# Trials on a minibinder for a DUF4248 protein

The target is a bacterial DUF4248 domain-containing protein.

Target sequence: MEDEPVFRIRTYRKKELAHLYCPDITERCAIRTLTHWIKLNKELYAALLHTGYTPRARTFVPKQVSIIVRYLDEP

Starting binder sequence: SRRSTVIRDGDRTYRVVLDGDILTATVDGETYTFRRRYRGPSAIFAPLSRLPDSLFPILEVVSRAAAILLAQ

Structure prediction before any mutation:
Amino acid sequence: MEDEPVFRIRTYRKKELAHLYCPDITERCAIRTLTHWIKLNKELYAALLHTGYTPRARTFVPKQVSIIVRYLDEP
Amino acid sequence: SRRSTVIRDGDRTYRVVLDGDILTATVDGETYTFRRRYRGPSAIFAPLSRLPDSLFPILEVVSRAAAILLAQ
């Protein structure tokens, strides 16, 4: 039986989601890495901008999280 | 299979090796390691150790190198 937490679509702080994607590095590096991935994927970035996302955002709402996971897969 | 390429960015030269799911980039005598976390068309390589602030351009270099090496 697996005992790992199941990833769920919900509101995440950016630092929280970045850590899930990059658990082996510092929070600062993880945030910058996630921000880079978002900007690198033009379709992802455009979709997030359409929801009101800005690079300075500190929180992803559930719709934004679902968009991120569509392009970057679950953490 | 093991593949490699060289990427120039400004006055830095990056030697990138992809071996399975592990990508290593060597620049200025230091080696940085990345693991592939997604195998779809948007291949993403997560760093396995802290990156110095001056070296964050390496993330774009890794993305470029991965596109080249995975297209082979």
């Amino acid at each position: 039986m697996e005992d790992e937490p199941v990833f769920r679509i919900r509101t995440y702080r950016k630092k929280e989601l970045a850590h899930l994607y990059c658990p082996d590095i510092t929070e600062r590096c993880a945030i910058r890495t996630l921000t880079h991935w978002i900007k690198l994927n033009k379709e992802l970035y455009a979709a997030l901008l359409h929801t009101g996302y800005t690079p300075r955002a500190r929180t992803f709402v559930p719709k934004q999280v679902s968009i991120i996971v569509r392009y970057l897969d679950e953490p | 299979s093991r593949r490699s390429t060289v990427i120039r960015d400004g006055d830095r030269t990056y030697r990138v090796v992809l071996d399975g799911d592990i990508l290593t980039a060597t620049v200025d005598g230091e080696t940085y390691t990345f693991r592939r976390r997604y195998r779809g068309p948007s291949a993403i390589f997560a760093p396995l150790s802290r990156l110095p602030d001056s070296l964050f351009p390496i993330l774009e270099v890794v993305s470029r190198a991965a596109a080249i090496l995975l297209a082979q």

All structures and outcomes described here are computed predictions, and none has been verified by measurement.

## Trial 1

Binder Arg37 hydrogen-bonds to the backbone of target Glu74 and rests on Pro75, while binder Leu59, in a helix, lies against target Thr33 and His36. Would R37P+L59F hurt the binder's grip?

Result: Yes, it is predicted to weaken binding, so the starting design remains the incumbent, the design to beat. No reliable bound arrangement emerges. The cause may be proline disturbing a strand, phenylalanine crowding the target, or both.

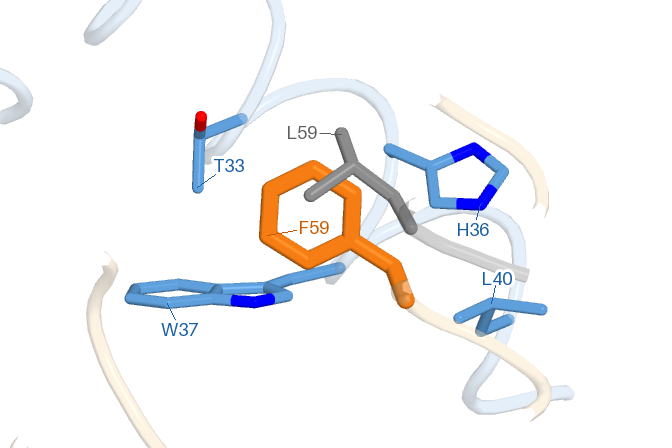
L59F beside target Thr33, His36, Trp37 and Leu40, with the old side chain gray, the new one orange and target residues blue. Each close-up shows one of several predicted models, with close polar atoms joined by dashes; the discussion ignores those that don't recur across predictions.

## Trial 2

In a binder loop, Ser49 grazes target Ile25, and binder Phe56 sits against target Cys29 and Arg32. Is binding lower or higher after S49F+F56W?

Result: Lower, in the prediction. The binder's placement becomes uncertain, perhaps because one or both larger side chains lack room.

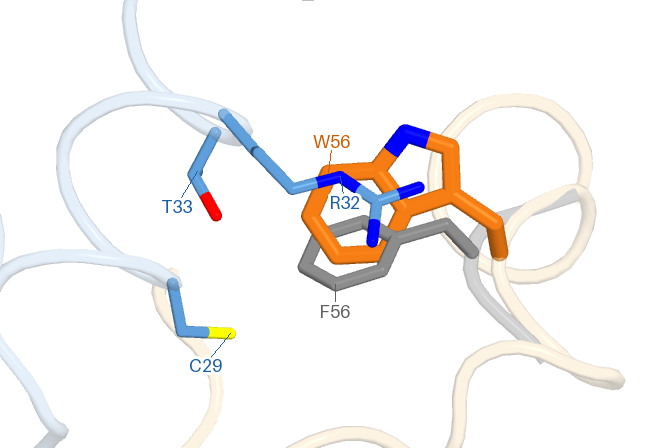
F56W with target Cys29, Arg32 and Thr33.

## Trial 3

Now binder Ser49, at the edge of target Ile25, changes alone. Is S49F better, worse or the same as the incumbent?

Result: Worse for predicted binding, with no dependable fit. This change is harmful by itself, suggesting that a large ring suits this loop position poorly. The effect of F56W stays unresolved.

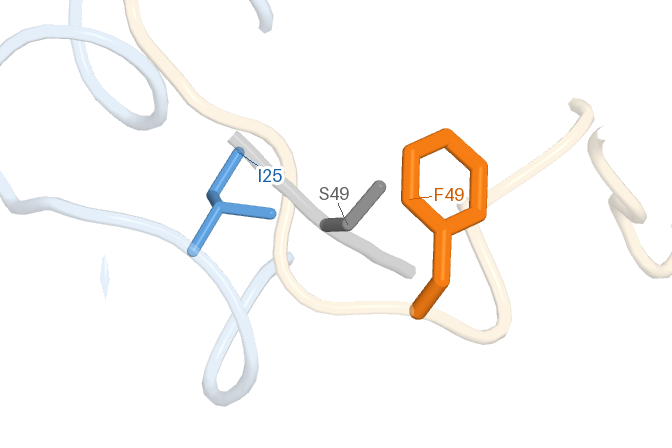
S49F with target Ile25.

## Trial 4

Binder Ile44, on a strand, contacts target Trp37 and Leu72. Binder Asp53, in a loop, forms salt bridges with target Arg28 and Arg32. Is binding impaired by I44M+D53K?

Result: Yes, modelled binding is impaired, and the new contacts cannot be trusted. Lysine probably brings repulsion where aspartate attracted the arginines, although this pair does not isolate that effect.

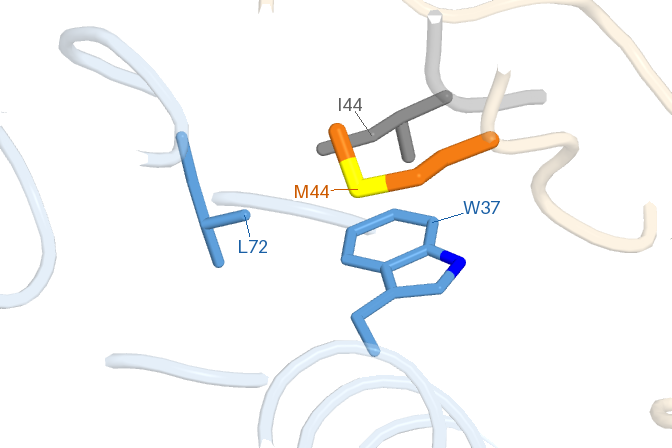
I44M with target Trp37 and Leu72.

## Trial 5

Binder Arg37 reaches target Glu74 and Pro75, and binder Ile44 covers target Trp37 and Leu72. Does R37L+I44F impair binding?

Result: Yes, binding is expected to suffer, and the complex is poorly defined. Leucine's side chain cannot donate a hydrogen bond, and a rigid phenyl ring may fit badly in isoleucine's place. Either could be responsible.

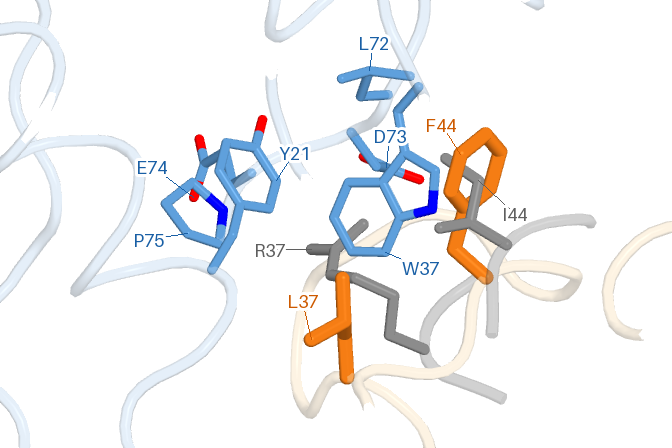
R37L+I44F with target residues including Trp37, Leu72, Glu74 and Pro75.

## Trial 6

Binder Ile44 offers a nonpolar surface to target Trp37 and Leu72, as binder Leu59 does to target Thr33 and His36. Would I44W+L59K loosen the binder's hold?

Result: Yes, predicted binding falls sharply, with no convincing way to dock. Tryptophan may be too bulky, and lysine may carry a charge into a partly buried site.

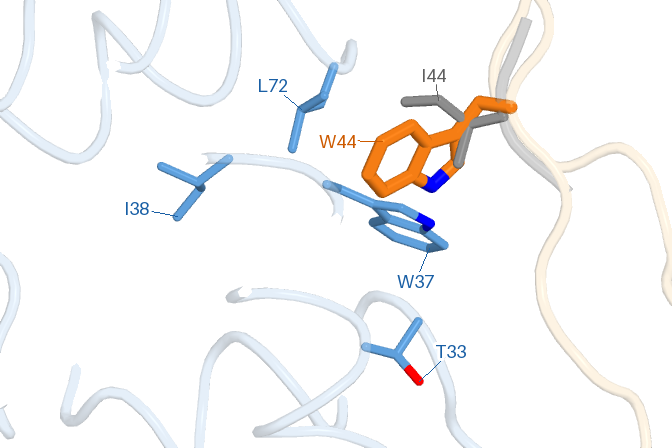
I44W, with the variant laid onto the incumbent's pose, near target Thr33, Trp37, Ile38 and Leu72.

## Trial 7

Binder Ile44 meets target Trp37 and Leu72, while its strand neighbor Phe45 only brushes that tryptophan. Is binding lower or higher after I44M+F45M?

Result: Neither; predicted binding is essentially the same, and the incumbent stays. Each methionine keeps its predecessor's contacts, and binder Arg39 gains a salt bridge with target Asp73. A flexible nonpolar chain seems acceptable at position 44, which points toward D53K as the trouble in trial 4.

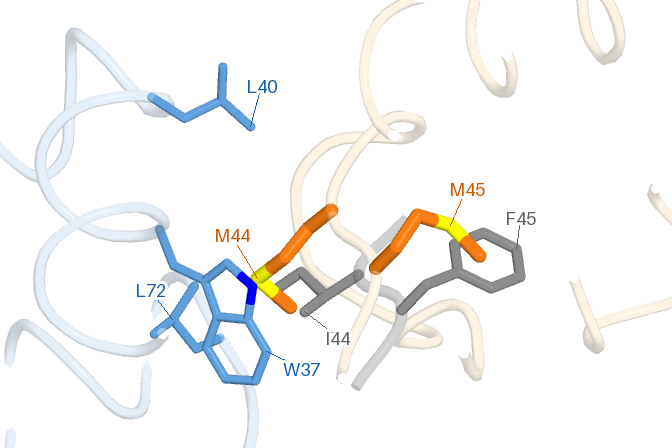
I44M+F45M with target Trp37, Leu40 and Leu72.

## Trial 8

Binder Arg37 bonds to the backbone of target Glu74, and binder Leu59 leans on target Thr33 and His36. Is R37I+L59N better, worse or the same as the incumbent?

Result: Far worse in predicted binding, with the binder's position left in doubt. Isoleucine gives up the hydrogen bond, and polar asparagine probably substitutes poorly for leucine against the target helix.

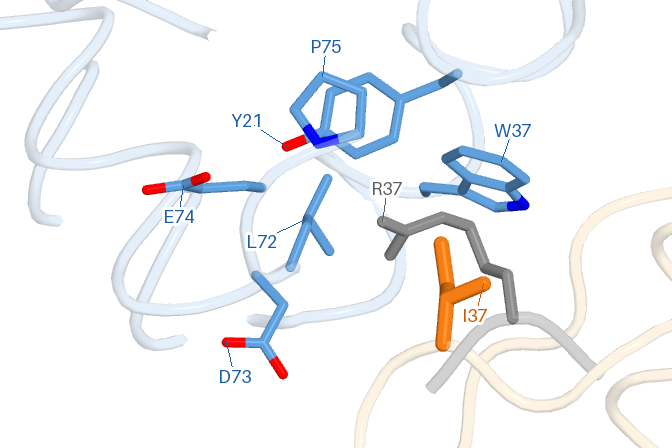
R37I with target residues including Tyr21, Trp37, Glu74 and Pro75.

## Trial 9

Binder Ala46 sits on a strand against target Trp37, and binder Ser49 just reaches target Ile25. Is binding impaired by A46L+S49L?

Result: Yes, computed binding is impaired, and no clear complex forms. Both changes enlarge small residues, so crowding is plausible and would agree with the S49F result.

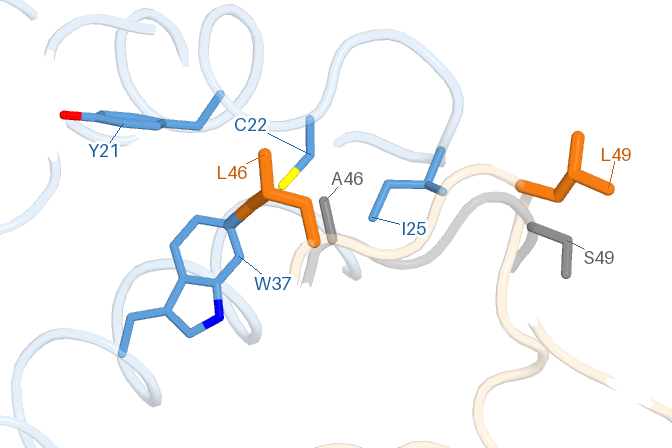
A46L+S49L with target Tyr21, Cys22, Ile25 and Trp37.

## Trial 10

Binder Asp53 pairs with target Arg28 and Arg32, while binder Glu60, in the helix, rests against target His36. Does D53Q+E60R impair binding?

Result: Yes, the prediction is for weaker binding, with no trustworthy geometry. Removing two negative charges and adding a positive one probably suits this arginine-bearing target helix poorly.

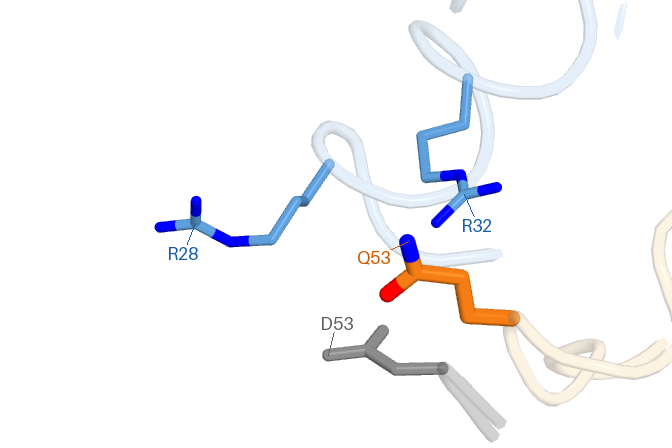
D53Q with target Arg28 and Arg32.

## Trial 11

Binder Arg37 still contacts target Glu74 and Pro75, and binder Leu59 target Thr33 and His36. Would R37V+L59T hurt the binder's grip?

Result: Yes, it is expected to weaken binding greatly, and the binder cannot be placed with confidence. Both replacements are shorter and may not reach their partners, and threonine also tends to destabilize helices. Their separate effects are unknown.

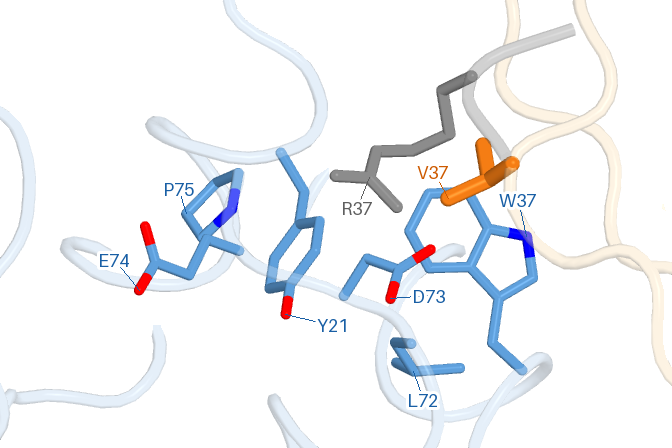
R37V with target residues including Tyr21, Trp37, Glu74 and Pro75.

## Trial 12

Binder Pro57 lies in the loop just before the helix and has no lasting contact with the target. Is binding lower or higher after P57N?

Result: Predicted binding is much higher, and this variant becomes the incumbent. Asn57 makes no stable contact either, but the backbones of binder Leu51, Pro52 and Leu55 now hydrogen-bond to target Arg32. That arginine loses its salt bridge with binder Asp53 and its packing with binder Phe56, while binder Ile44 leaves target Leu72. Replacing the rigid proline probably lets the loop reshape around the arginine, so a residue can matter without touching the target.

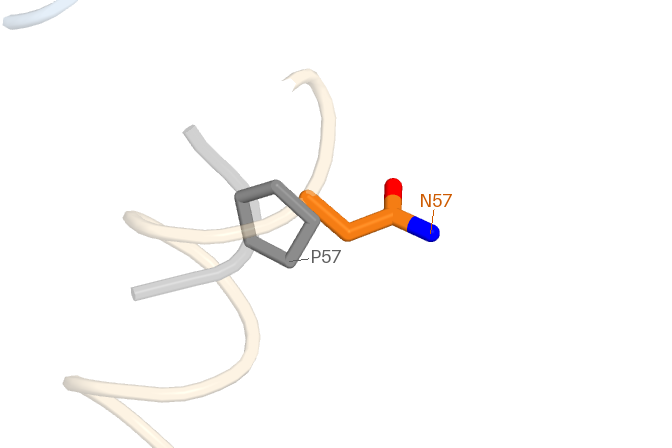
P57N, with no target residue close enough to draw.

## Trial 13

In this incumbent, binder Arg37 lies against target Tyr21 and Trp37 and hydrogen-bonds to the backbone of target Leu72. Binder Asn57 has no regular target partner. Is R37E+N57K better, worse or the same?

Result: Far worse for modelled binding, with no credible docking. Glutamate cannot donate arginine's hydrogen bond and may be repelled by target Asp73 and Glu74. Lysine could also unsettle the loop.

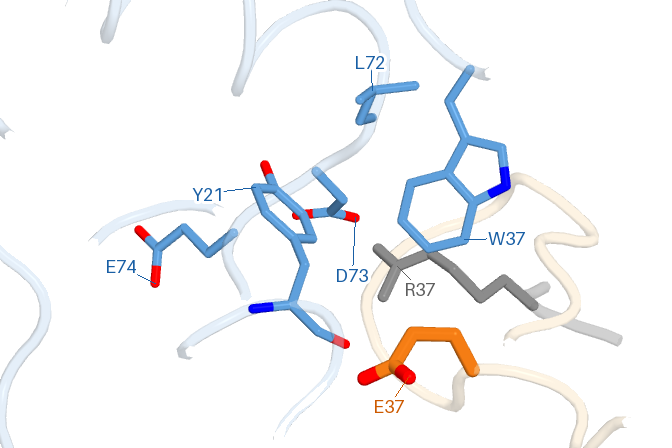
R37E with target Tyr21, Trp37, Leu72, Asp73 and Glu74.

## Trial 14

Binder Ile44 presses on target Trp37, while binder Phe56 now only skims target Arg32. Is binding impaired by I44L+F56P?

Result: Not at all; predicted binding is enhanced, and both changes join the incumbent. Leu44 and Pro56 keep the same contacts as the residues they replace, so contacts do not explain the gain. Leucine may fit more comfortably, or proline may steady the loop.

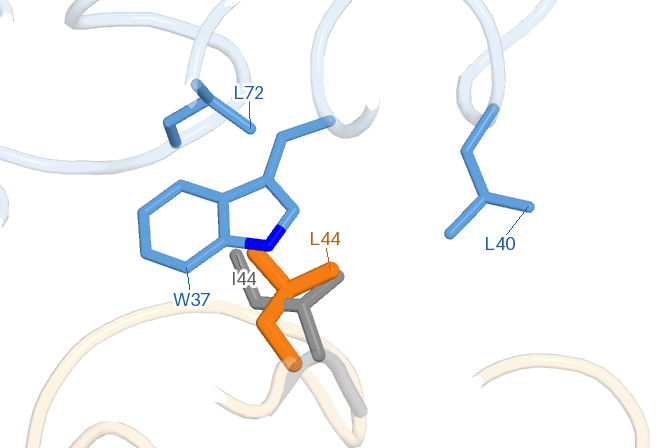
I44L with target Trp37, Leu40 and Leu72.

## Trial 15

In another binder loop, Gly40 lightly touches target Leu72 and Asp73, and binder Pro41 rests on that leucine. Does G40L+P41Y impair binding?

Result: Yes, computed binding is impaired. Although larger, neither new residue holds a contact with the target. Glycine and proline often shape tight turns, so replacing them may bend this loop away.

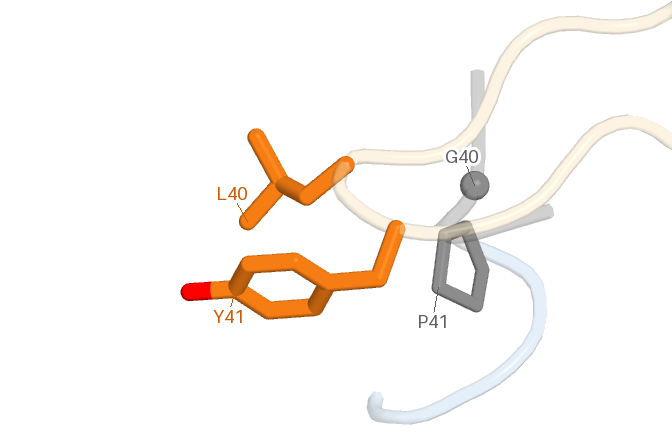
G40L+P41Y, with the old binder laid onto the new pose and no target residue close enough to draw.

## Trial 16

Binder Pro47, at the end of a strand, nestles among target Ile25, Cys29 and Thr33. Binder Leu48 has only a glancing contact with that isoleucine. Would P47M+L48W weaken the binder's hold?

Result: Yes, severely, according to the prediction, which gives no reliable bound structure. The compact proline may be hard to replace in this niche, or tryptophan may get in the way.

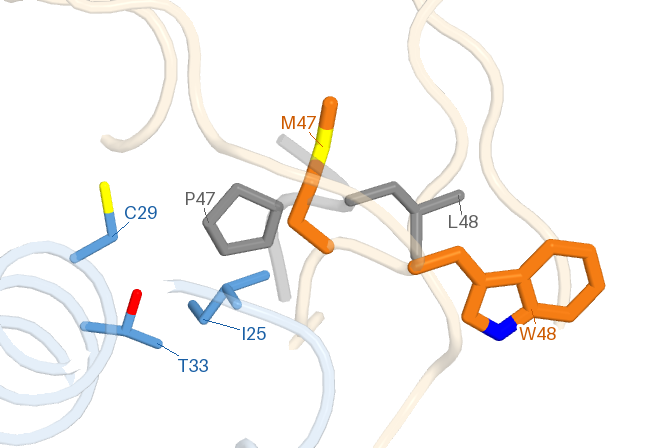
P47M+L48W with target Ile25, Cys29 and Thr33.

## Trial 17

Binder Ser42 and Arg50 sit in separate loops, and neither engages the target consistently in the incumbent. Is binding lower or higher after S42M+R50D?

Result: Higher, as modelled, and both changes carry forward. Binder Met42 settles against target Leu40 and Asn41. Binder Asp50 lies against target Thr26 and hydrogen-bonds to its side chain and backbone. Binder Arg37 loses a hydrogen bond to the backbone of target Glu74, but the new contacts apparently outweigh that loss. Neither change can be credited alone.

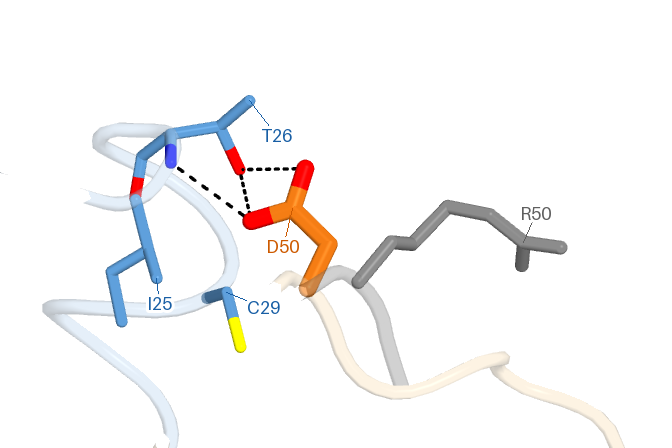
R50D with target Ile25, Thr26 and Cys29.

## Trial 18

Binder Met42 contacts target Leu40 and Asn41, and binder Ile58, at the start of the helix, scarcely reaches target Arg32. Is M42A+I58L better, worse or the same as the incumbent?

Result: Worse in predicted binding, so the incumbent stands. Neither new residue keeps a target contact. Binder Arg37 also comes off target Trp37, and binder Pro52 and Leu55 lose their backbone hydrogen bonds to target Arg32. Alanine is probably too short to replace methionine, and either change might shift the binder.

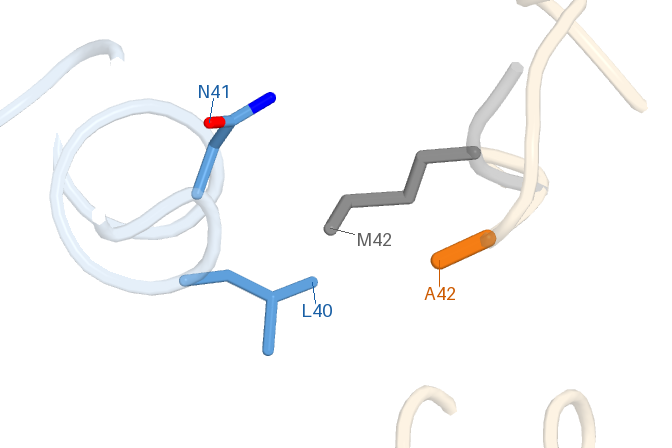
M42A with target Leu40 and Asn41.

## What this target wants from a binder

The best design overall carries S42M+I44L+R50D+F56P+P57N. It is predicted to bind far better than the start, with a confidently modelled interface.

Final binder sequence: SRRSTVIRDGDRTYRVVLDGDILTATVDGETYTFRRRYRGPMALFAPLSDLPDSLPNILEVVSRAAAILLAQ

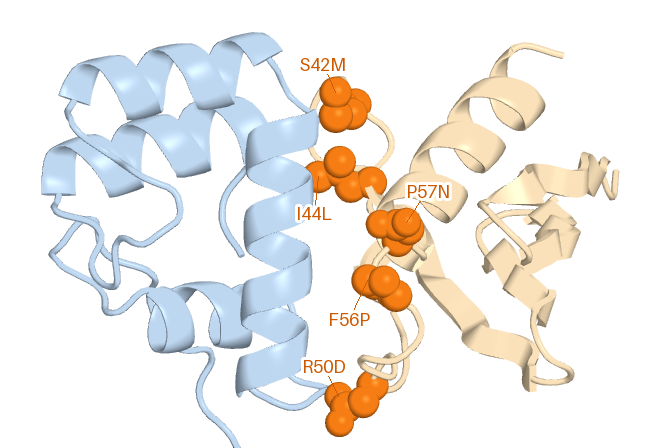
The whole final complex, with the target pale blue, the binder pale orange and side chains that differ from the start as orange spheres.

The predictions favor close packing around target Trp37, supplied by binder Arg37, a medium-sized nonpolar Leu44 and a small Ala46. Nearby, the binder's compact Pro47 meets target Thr33, and its long Met42 reaches target Leu40 and Asn41. From the binder helix, nonpolar Leu59 lies against target Arg32 and His36, while binder Glu60 rests on that histidine and binder Ser63 hydrogen-bonds to it.

They also favor an acidic binder loop, with Asp50 bonding to target Thr26 and Asp53 pairing with target Arg28. Its shape appears especially important: with asparagine in place of proline at 57, the backbones of binder Leu51, Pro52 and Leu55 hold target Arg32.

The predictions disfavor phenylalanine at binder position 49. Less certainly, because the changes come in pairs, they disfavor aromatic rings at 44, extra bulk at 46, alanine at 42, loss of the negative charge at 53, and replacement of the binder's Arg37, Pro47, Leu59 or Gly40–Pro41 pair.